# Nanobody variants against a Bacillales PqqD family protein

The site on this PqqD family protein from Bacillales mixes acidic and hydrophobic side chains across strands, helices and loops. A binder has to cover the nonpolar surface without stripping water from polar groups that it cannot pair.

Target sequence: MKINPYVRTVDEDGEKVLFDTKRGLFYGIDEIGADIWMGIESGLDMDAIFTLMQHKYAGVSRQQLYIDIETFIAELKRSKLIKKR

Starting nanobody (VHH): QVQLVESGGGLVQAGGSLRLSCAASGFTFSLYTMGWYRQAPGKQRELVAAISRSGIIEYGDSVKGRFTISRGNAKNTVYLQMNSLSVEDTAVYYCARSPFGYIYGFGEADFAYWGQGTQVTVSS

Here is the predicted structure of the unmutated complex.
Amino acid sequence: MKINPYVRTVDEDGEKVLFDTKRGLFYGIDEIGADIWMGIESGLDMDAIFTLMQHKYAGVSRQQLYIDIETFIAELKRSKLIKKR
Amino acid sequence: QVQLVESGGGLVQAGGSLRLSCAASGFTFSLYTMGWYRQAPGKQRELVAAISRSGIIEYGDSVKGRFTISRGNAKNTVYLQMNSLSVEDTAVYYCARSPFGYIYGFGEADFAYWGQGTQVTVSS
């Protein structure tokens, strides 16, 4: 997974903000979304991100966590924040 | 299954206060951004307040400075303290839970799960 080169990440008042410089759009993400985004920024694939999130967030079923991460990544693709496959 | 049950609505005079509560079950409450939305008759549903797992808060412009959102993770409950109420605050108030990894942007406050709502009526 690759971030589109026109997307900037900005930390604003304890929030992570994604700025699409091509479209002039701002997106705020919550702490869970920020953890996933940082994994993508670091070059991790889906399985590596899932493994990190599983260790960090006990008490969520493995199946549900995987579906949730997959859904979030699909939203990032739909919003053109990361490249489609 | 996700359940969200609002309480604390009712009739109040203008200038008064109310405190809403939302009891949550069926999910790991402490992981999700929680919020309050409202819908007045003939209006679209609008964001009132949202609070992240670590306590980062966003308010709608019309309620900023008058309303306070908070959460009690040990009690699986989100609260809305409403002060200085006016007739324009009359609406059904809904508790809501975000999708996992919530993204917000221009007009994109789309929470996945909603309570059945509690009526708040402000009389002049």

All structures and outcomes here were computed, and none was measured in a lab. Numbering is sequential along each chain and follows no antibody scheme. Mutations were always in the binder, and each variant was built on and compared with the current lead, initially the starting design.

## 1. F100Y

F100Y added a hydroxyl to a CDR3 ring whose contacts were unknown, since the starting design had no reliable pose. The predicted effect on affinity was detrimental. The variant could not be placed reliably either, so no contacts explained the result.

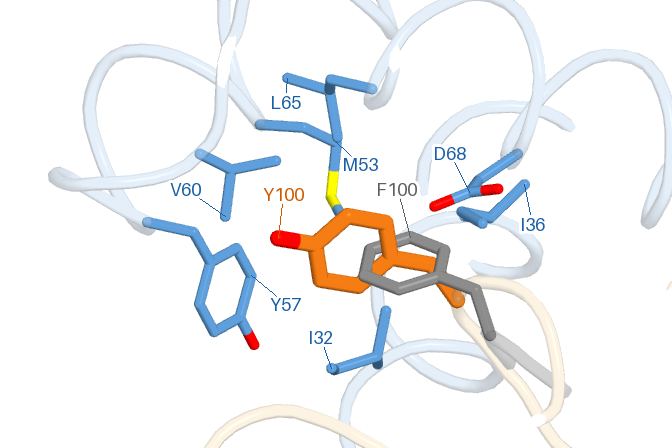
F100Y near target I32, L65 and D68, with the old side chain gray, the new one orange and target residues blue. Each close-up shows one of several predicted models, with close polar atoms joined by dashes; the text goes by what most predictions agree on, which may be fewer bonds.

## 2. F100L + Y102T

F100L + Y102T exchanged two CDR3 aromatics, both without known partners, for smaller residues. With this pair, the binder was predicted to hold the target less firmly. Its position remained uncertain, and neither mutation could be singled out.

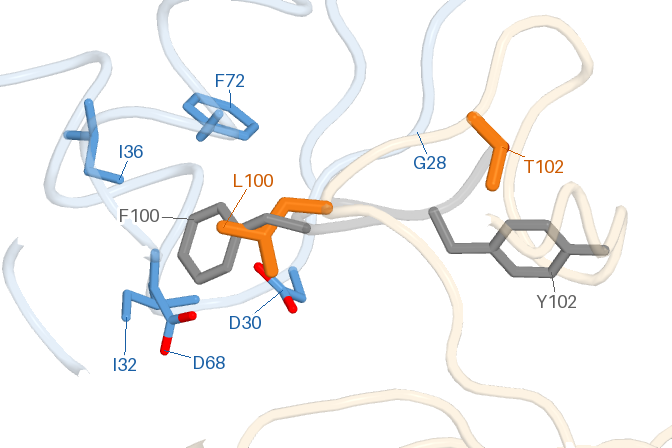
F100L + Y102T near target D30, I32 and F72, with the old binder laid onto the new pose.

## 3. S98P + Y102L

S98P + Y102L put proline and leucine at CDR3 positions whose contacts were still undefined. Our model suggested that the pair greatly enhanced recognition, and it became the current lead. A clear pose emerged, with binder L102 grazing target G28, I29 and F72 while P98 made no consistent contact. Proline may have shaped the loop, or leucine may have fitted more easily.

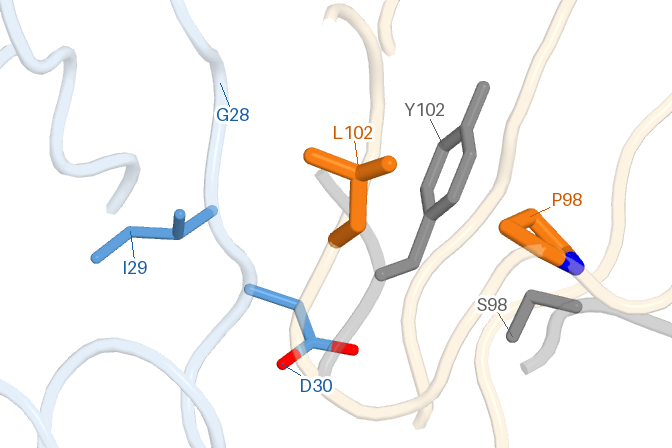
S98P + Y102L with target G28, I29 and D30.

## 4. L102Y + I103R

L102Y + I103R altered the lightly touching leucine and its neighbor, which lay against target G28, I29 and D30 and shared a backbone hydrogen bond with G28. The pair rendered the binder less potent in predicted binding. Y102 met target F72 and E75, while R103 kept the isoleucine's contacts and formed salt bridges to target E12 and E15. In CDR2, however, the hydrogen bonds of S52 and S54 moved from target E31 to E15, a shift that may have outweighed the gains.

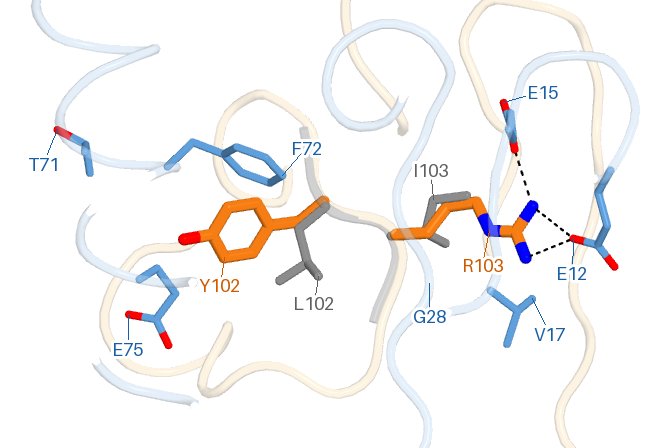
L102Y + I103R with target E12, E15, F72 and E75.

## 5. G101K + Y104L

G101K + Y104L changed CDR3 residues that hydrogen-bonded, backbone to backbone, with target D30 and G28 respectively. Y104 also covered target F26, Y27 and G28. The expected effect on affinity was strongly detrimental. No dependable pose remained, perhaps because the backbone pairing was disturbed.

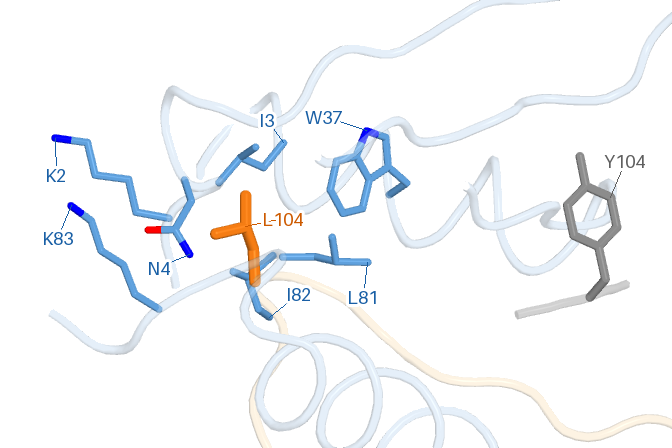
Y104L laid onto the earlier pose, with target W37, L81 and I82.

## 6. G101I

G101I alone placed a branched side chain on the glycine bonded to target D30. With it, the modelled binder held the target far less firmly. The pose was lost, suggesting that this position needed glycine's small size or unusual backbone freedom.

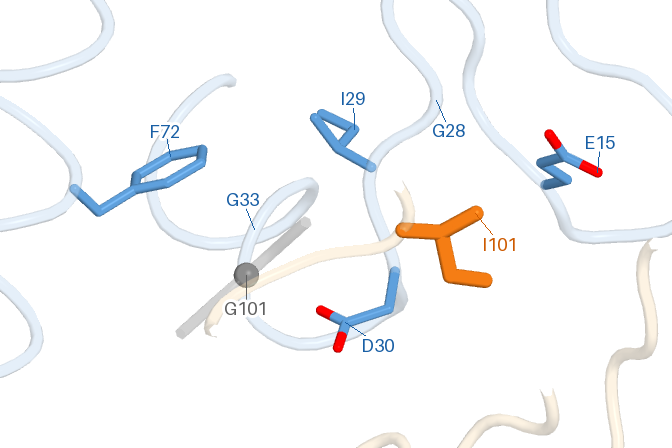
G101I laid onto the earlier pose, near target I29, D30 and G33.

## 7. F100D

F100D replaced a ring that, in the current lead, nestled among target I32, I36, L65, D68 and I69. Our model suggested that it hindered recognition. D100 touched target D68 and T71, bringing its negative charge close to that of D68. Repulsion probably contributed, despite a new salt bridge from binder D110 to target R78.

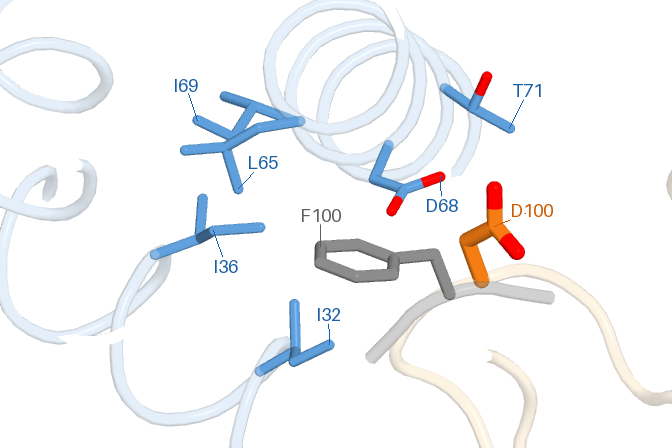
F100D with target I32, L65, D68 and T71.

## 8. L31S + F100D

L31S + F100D combined the same ring replacement with removal of a CDR1 leucine resting on target G59 and V60. The pair rendered predicted binding far weaker. The binder could no longer be placed with confidence. Since F100D alone cost less, the leucine's nonpolar contact probably mattered, at least in this background.

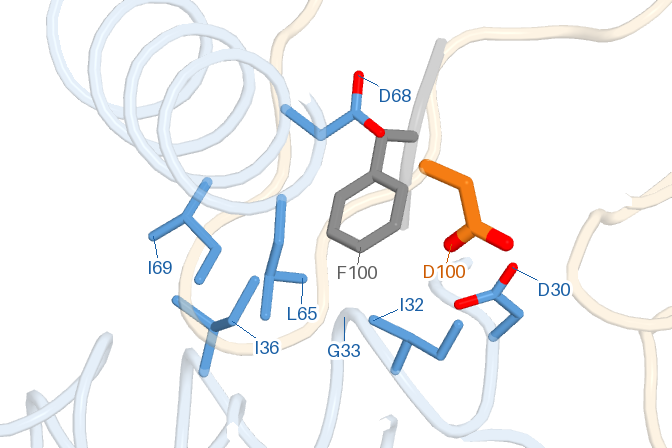
F100D from this variant laid onto the earlier pose, near target I32, L65 and D68.

## 9. Y104N

Y104N removed the aromatic ring lying along target F26, Y27 and G28. No real effect on affinity was expected, and the current lead kept tyrosine. N104 lost the packing but retained the backbone bond to target G28, suggesting that the main chain mattered more than the ring.

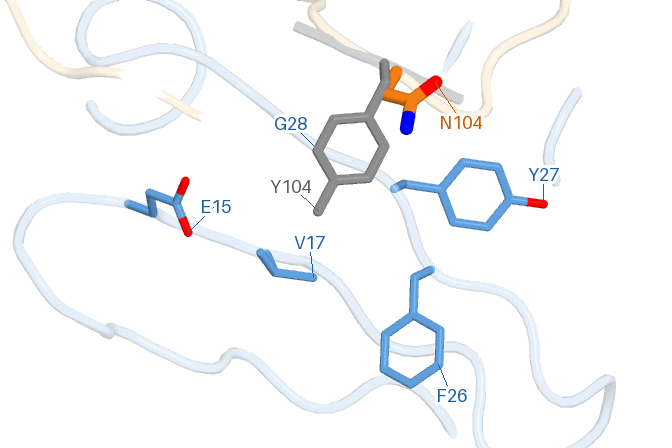
Y104N beside target F26, Y27 and G28.

## 10. S52K

S52K put a long cation in place of a CDR2 serine hydrogen-bonded to target E31. With it, the binder was predicted to hold the target less firmly. K52 leaned on target D30 and E31 without a hydrogen bond or salt bridge, so opposite charge apparently could not replace a well-placed hydroxyl.

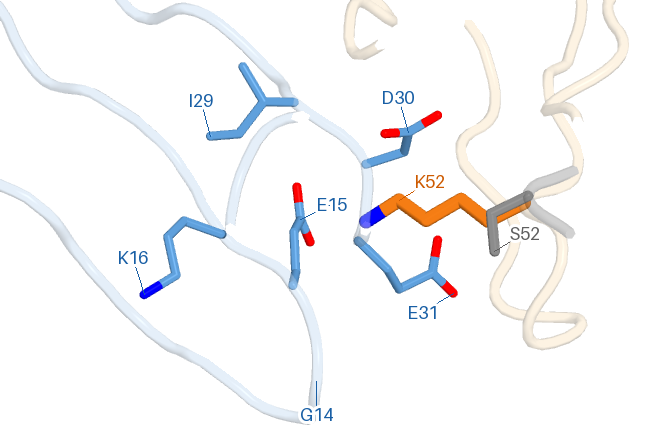
S52K near target E15, D30 and E31.

## 11. I103N

I103N introduced an amide where isoleucine had covered target G28, I29 and D30. Our model suggested that this hindered recognition. N103 kept the backbone bond and gained a hydrogen bond to target E15, but no longer packed against target D30. As with arginine, a polar contact seemed a poor trade for the hydrophobic side chain.

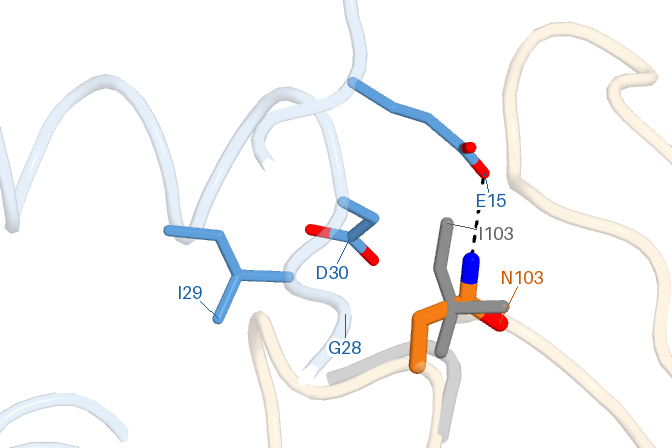
I103N with target E15, G28, I29 and D30.

## 12. S52T

S52T added a methyl group to the serine bonded to target E31. It rendered the binder more potent in predicted binding and joined the current lead. T52 preserved the hydrogen bond while packing against target D30 and E31, and binder L31 traded target G59 for I32. Extra contact with the hydroxyl intact was the likely advantage.

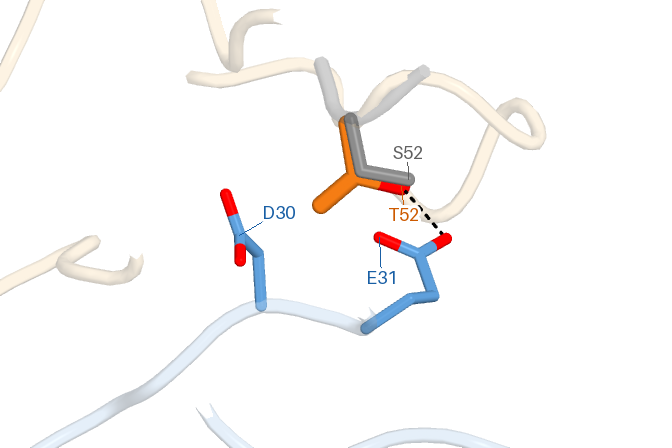
S52T beside target D30 and E31.

## 13. T52H + G101N

T52H + G101N enlarged both the threonine against target D30 and E31 and the glycine bonded to D30. The computed effect on affinity was severely detrimental. No trustworthy pose was left. Glycine loss was a plausible cause, given G101I, but histidine could also have contributed.

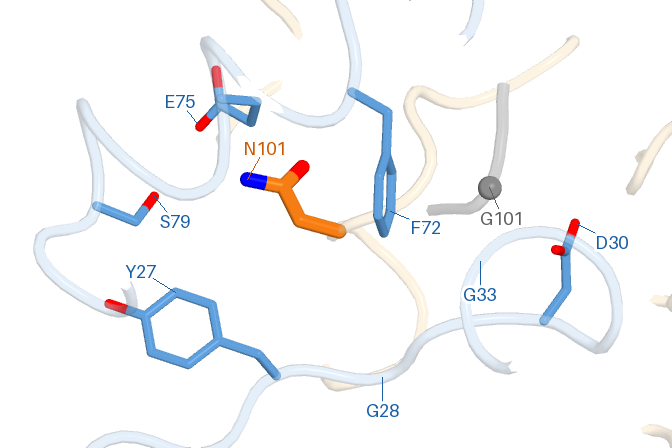
G101N laid onto the earlier pose, near target G28, D30 and G33.

## 14. G101Y + Y104W

G101Y + Y104W placed large aromatics at the positions paired with the backbone of target D30 and G28. With both, the modelled binder held the target much less firmly. Its placement became unreliable. Crowding at binder position 101 seemed likely, although tryptophan was not tested alone.

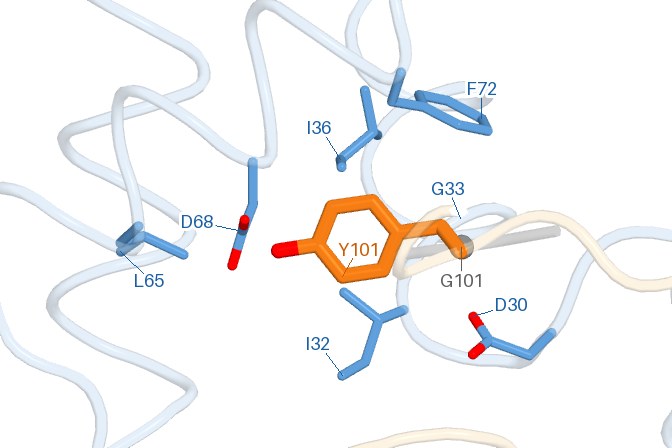
G101Y with target D30, I32, G33 and F72.

## 15. T33D + F106L

T33D + F106L changed a CDR1 threonine hydrogen-bonded to target D30 and a CDR3 ring seated among target Y27, I29, E75, L76 and L81. Our model suggested that the pair sharply hindered recognition. The interface could not be resolved. Repulsion from target D30 and poorer filling of the largely hydrophobic patch were both possible causes.

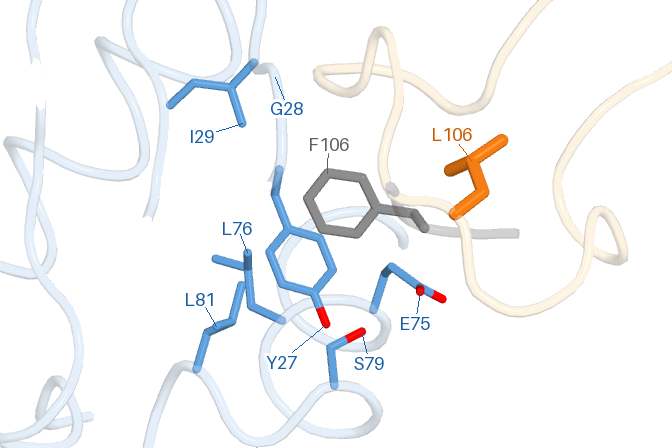
F106L among target Y27, I29, L76 and L81.

## 16. F100P

F100P substituted proline for the phenylalanine that by then touched target I32 and D68. It rendered predicted binding stronger and was carried into the current lead. P100 met target D68 and T71, while binder Y32 gained contact with target I32. Proline had the same partners as aspartate without the charge, and may also have steadied the loop.

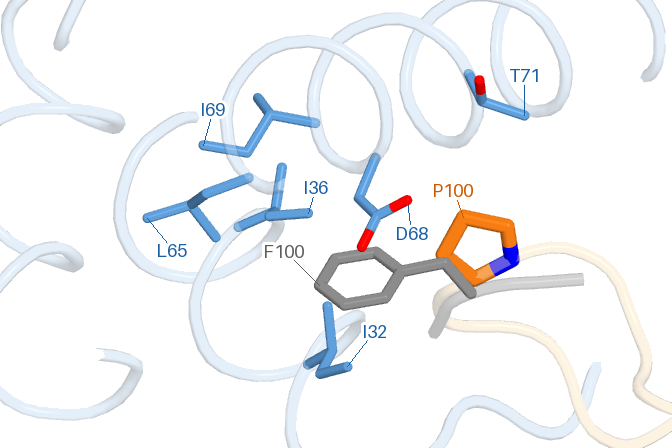
F100P with target I32, D68 and T71.

## 17. S54H

S54H replaced a CDR2 serine that sat against target E31 and made both backbone and side-chain hydrogen bonds to it. The predicted effect on affinity was strongly detrimental. H54 still bonded to target E31, but the backbone bond and packing disappeared. Binder T28 also lost target G59, and binder Y32 lost its packing against target I32 and D68, suggesting that the larger ring unsettled CDR1.

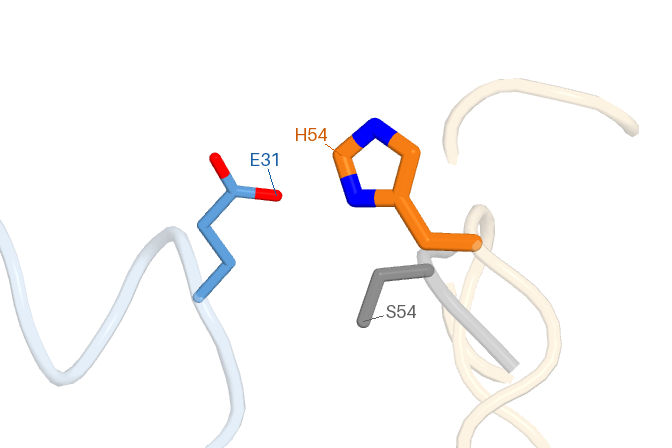
S54H beside target E31.

## The best design and what the predictions favored

The best design carried S52T + S98P + F100P + Y102L. It had a confidently modelled interface and was predicted to bind far better than the start.

Final sequence: QVQLVESGGGLVQAGGSLRLSCAASGFTFSLYTMGWYRQAPGKQRELVAAITRSGIIEYGDSVKGRFTISRGNAKNTVYLQMNSLSVEDTAVYYCARPPPGLIYGFGEADFAYWGQGTQVTVSS

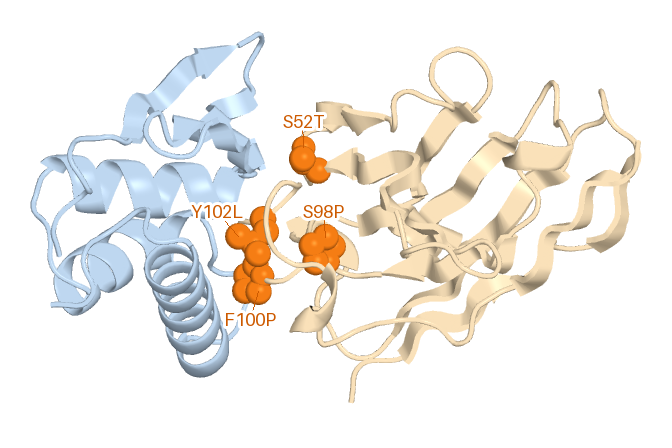
The final complex, with the target pale blue, the binder pale orange and side chains that differ from the start as orange spheres.

The predictions favored a CDR3 whose backbone paired with target D30 through G101, and with target G28 through residues 103 and 104. Hydrophobic isoleucine suited position 103, whereas 104 tolerated asparagine. Proline was preferred at 100, and P98 and L102 helped as a pair. Nonpolar contact also came from binder F106, over target Y27, I29 and L81, and from binder L31, over target G59 and V60.

Around target D30 and E31, the models favored small hydroxyl residues: binder T52, S54 and probably T33, which was never changed alone. They argued against any replacement tried for G101, long or bulky side chains at 52 and 54, and an acid facing target D68. Added positive charge brought no predicted advantage in any variant, despite the acidic surface.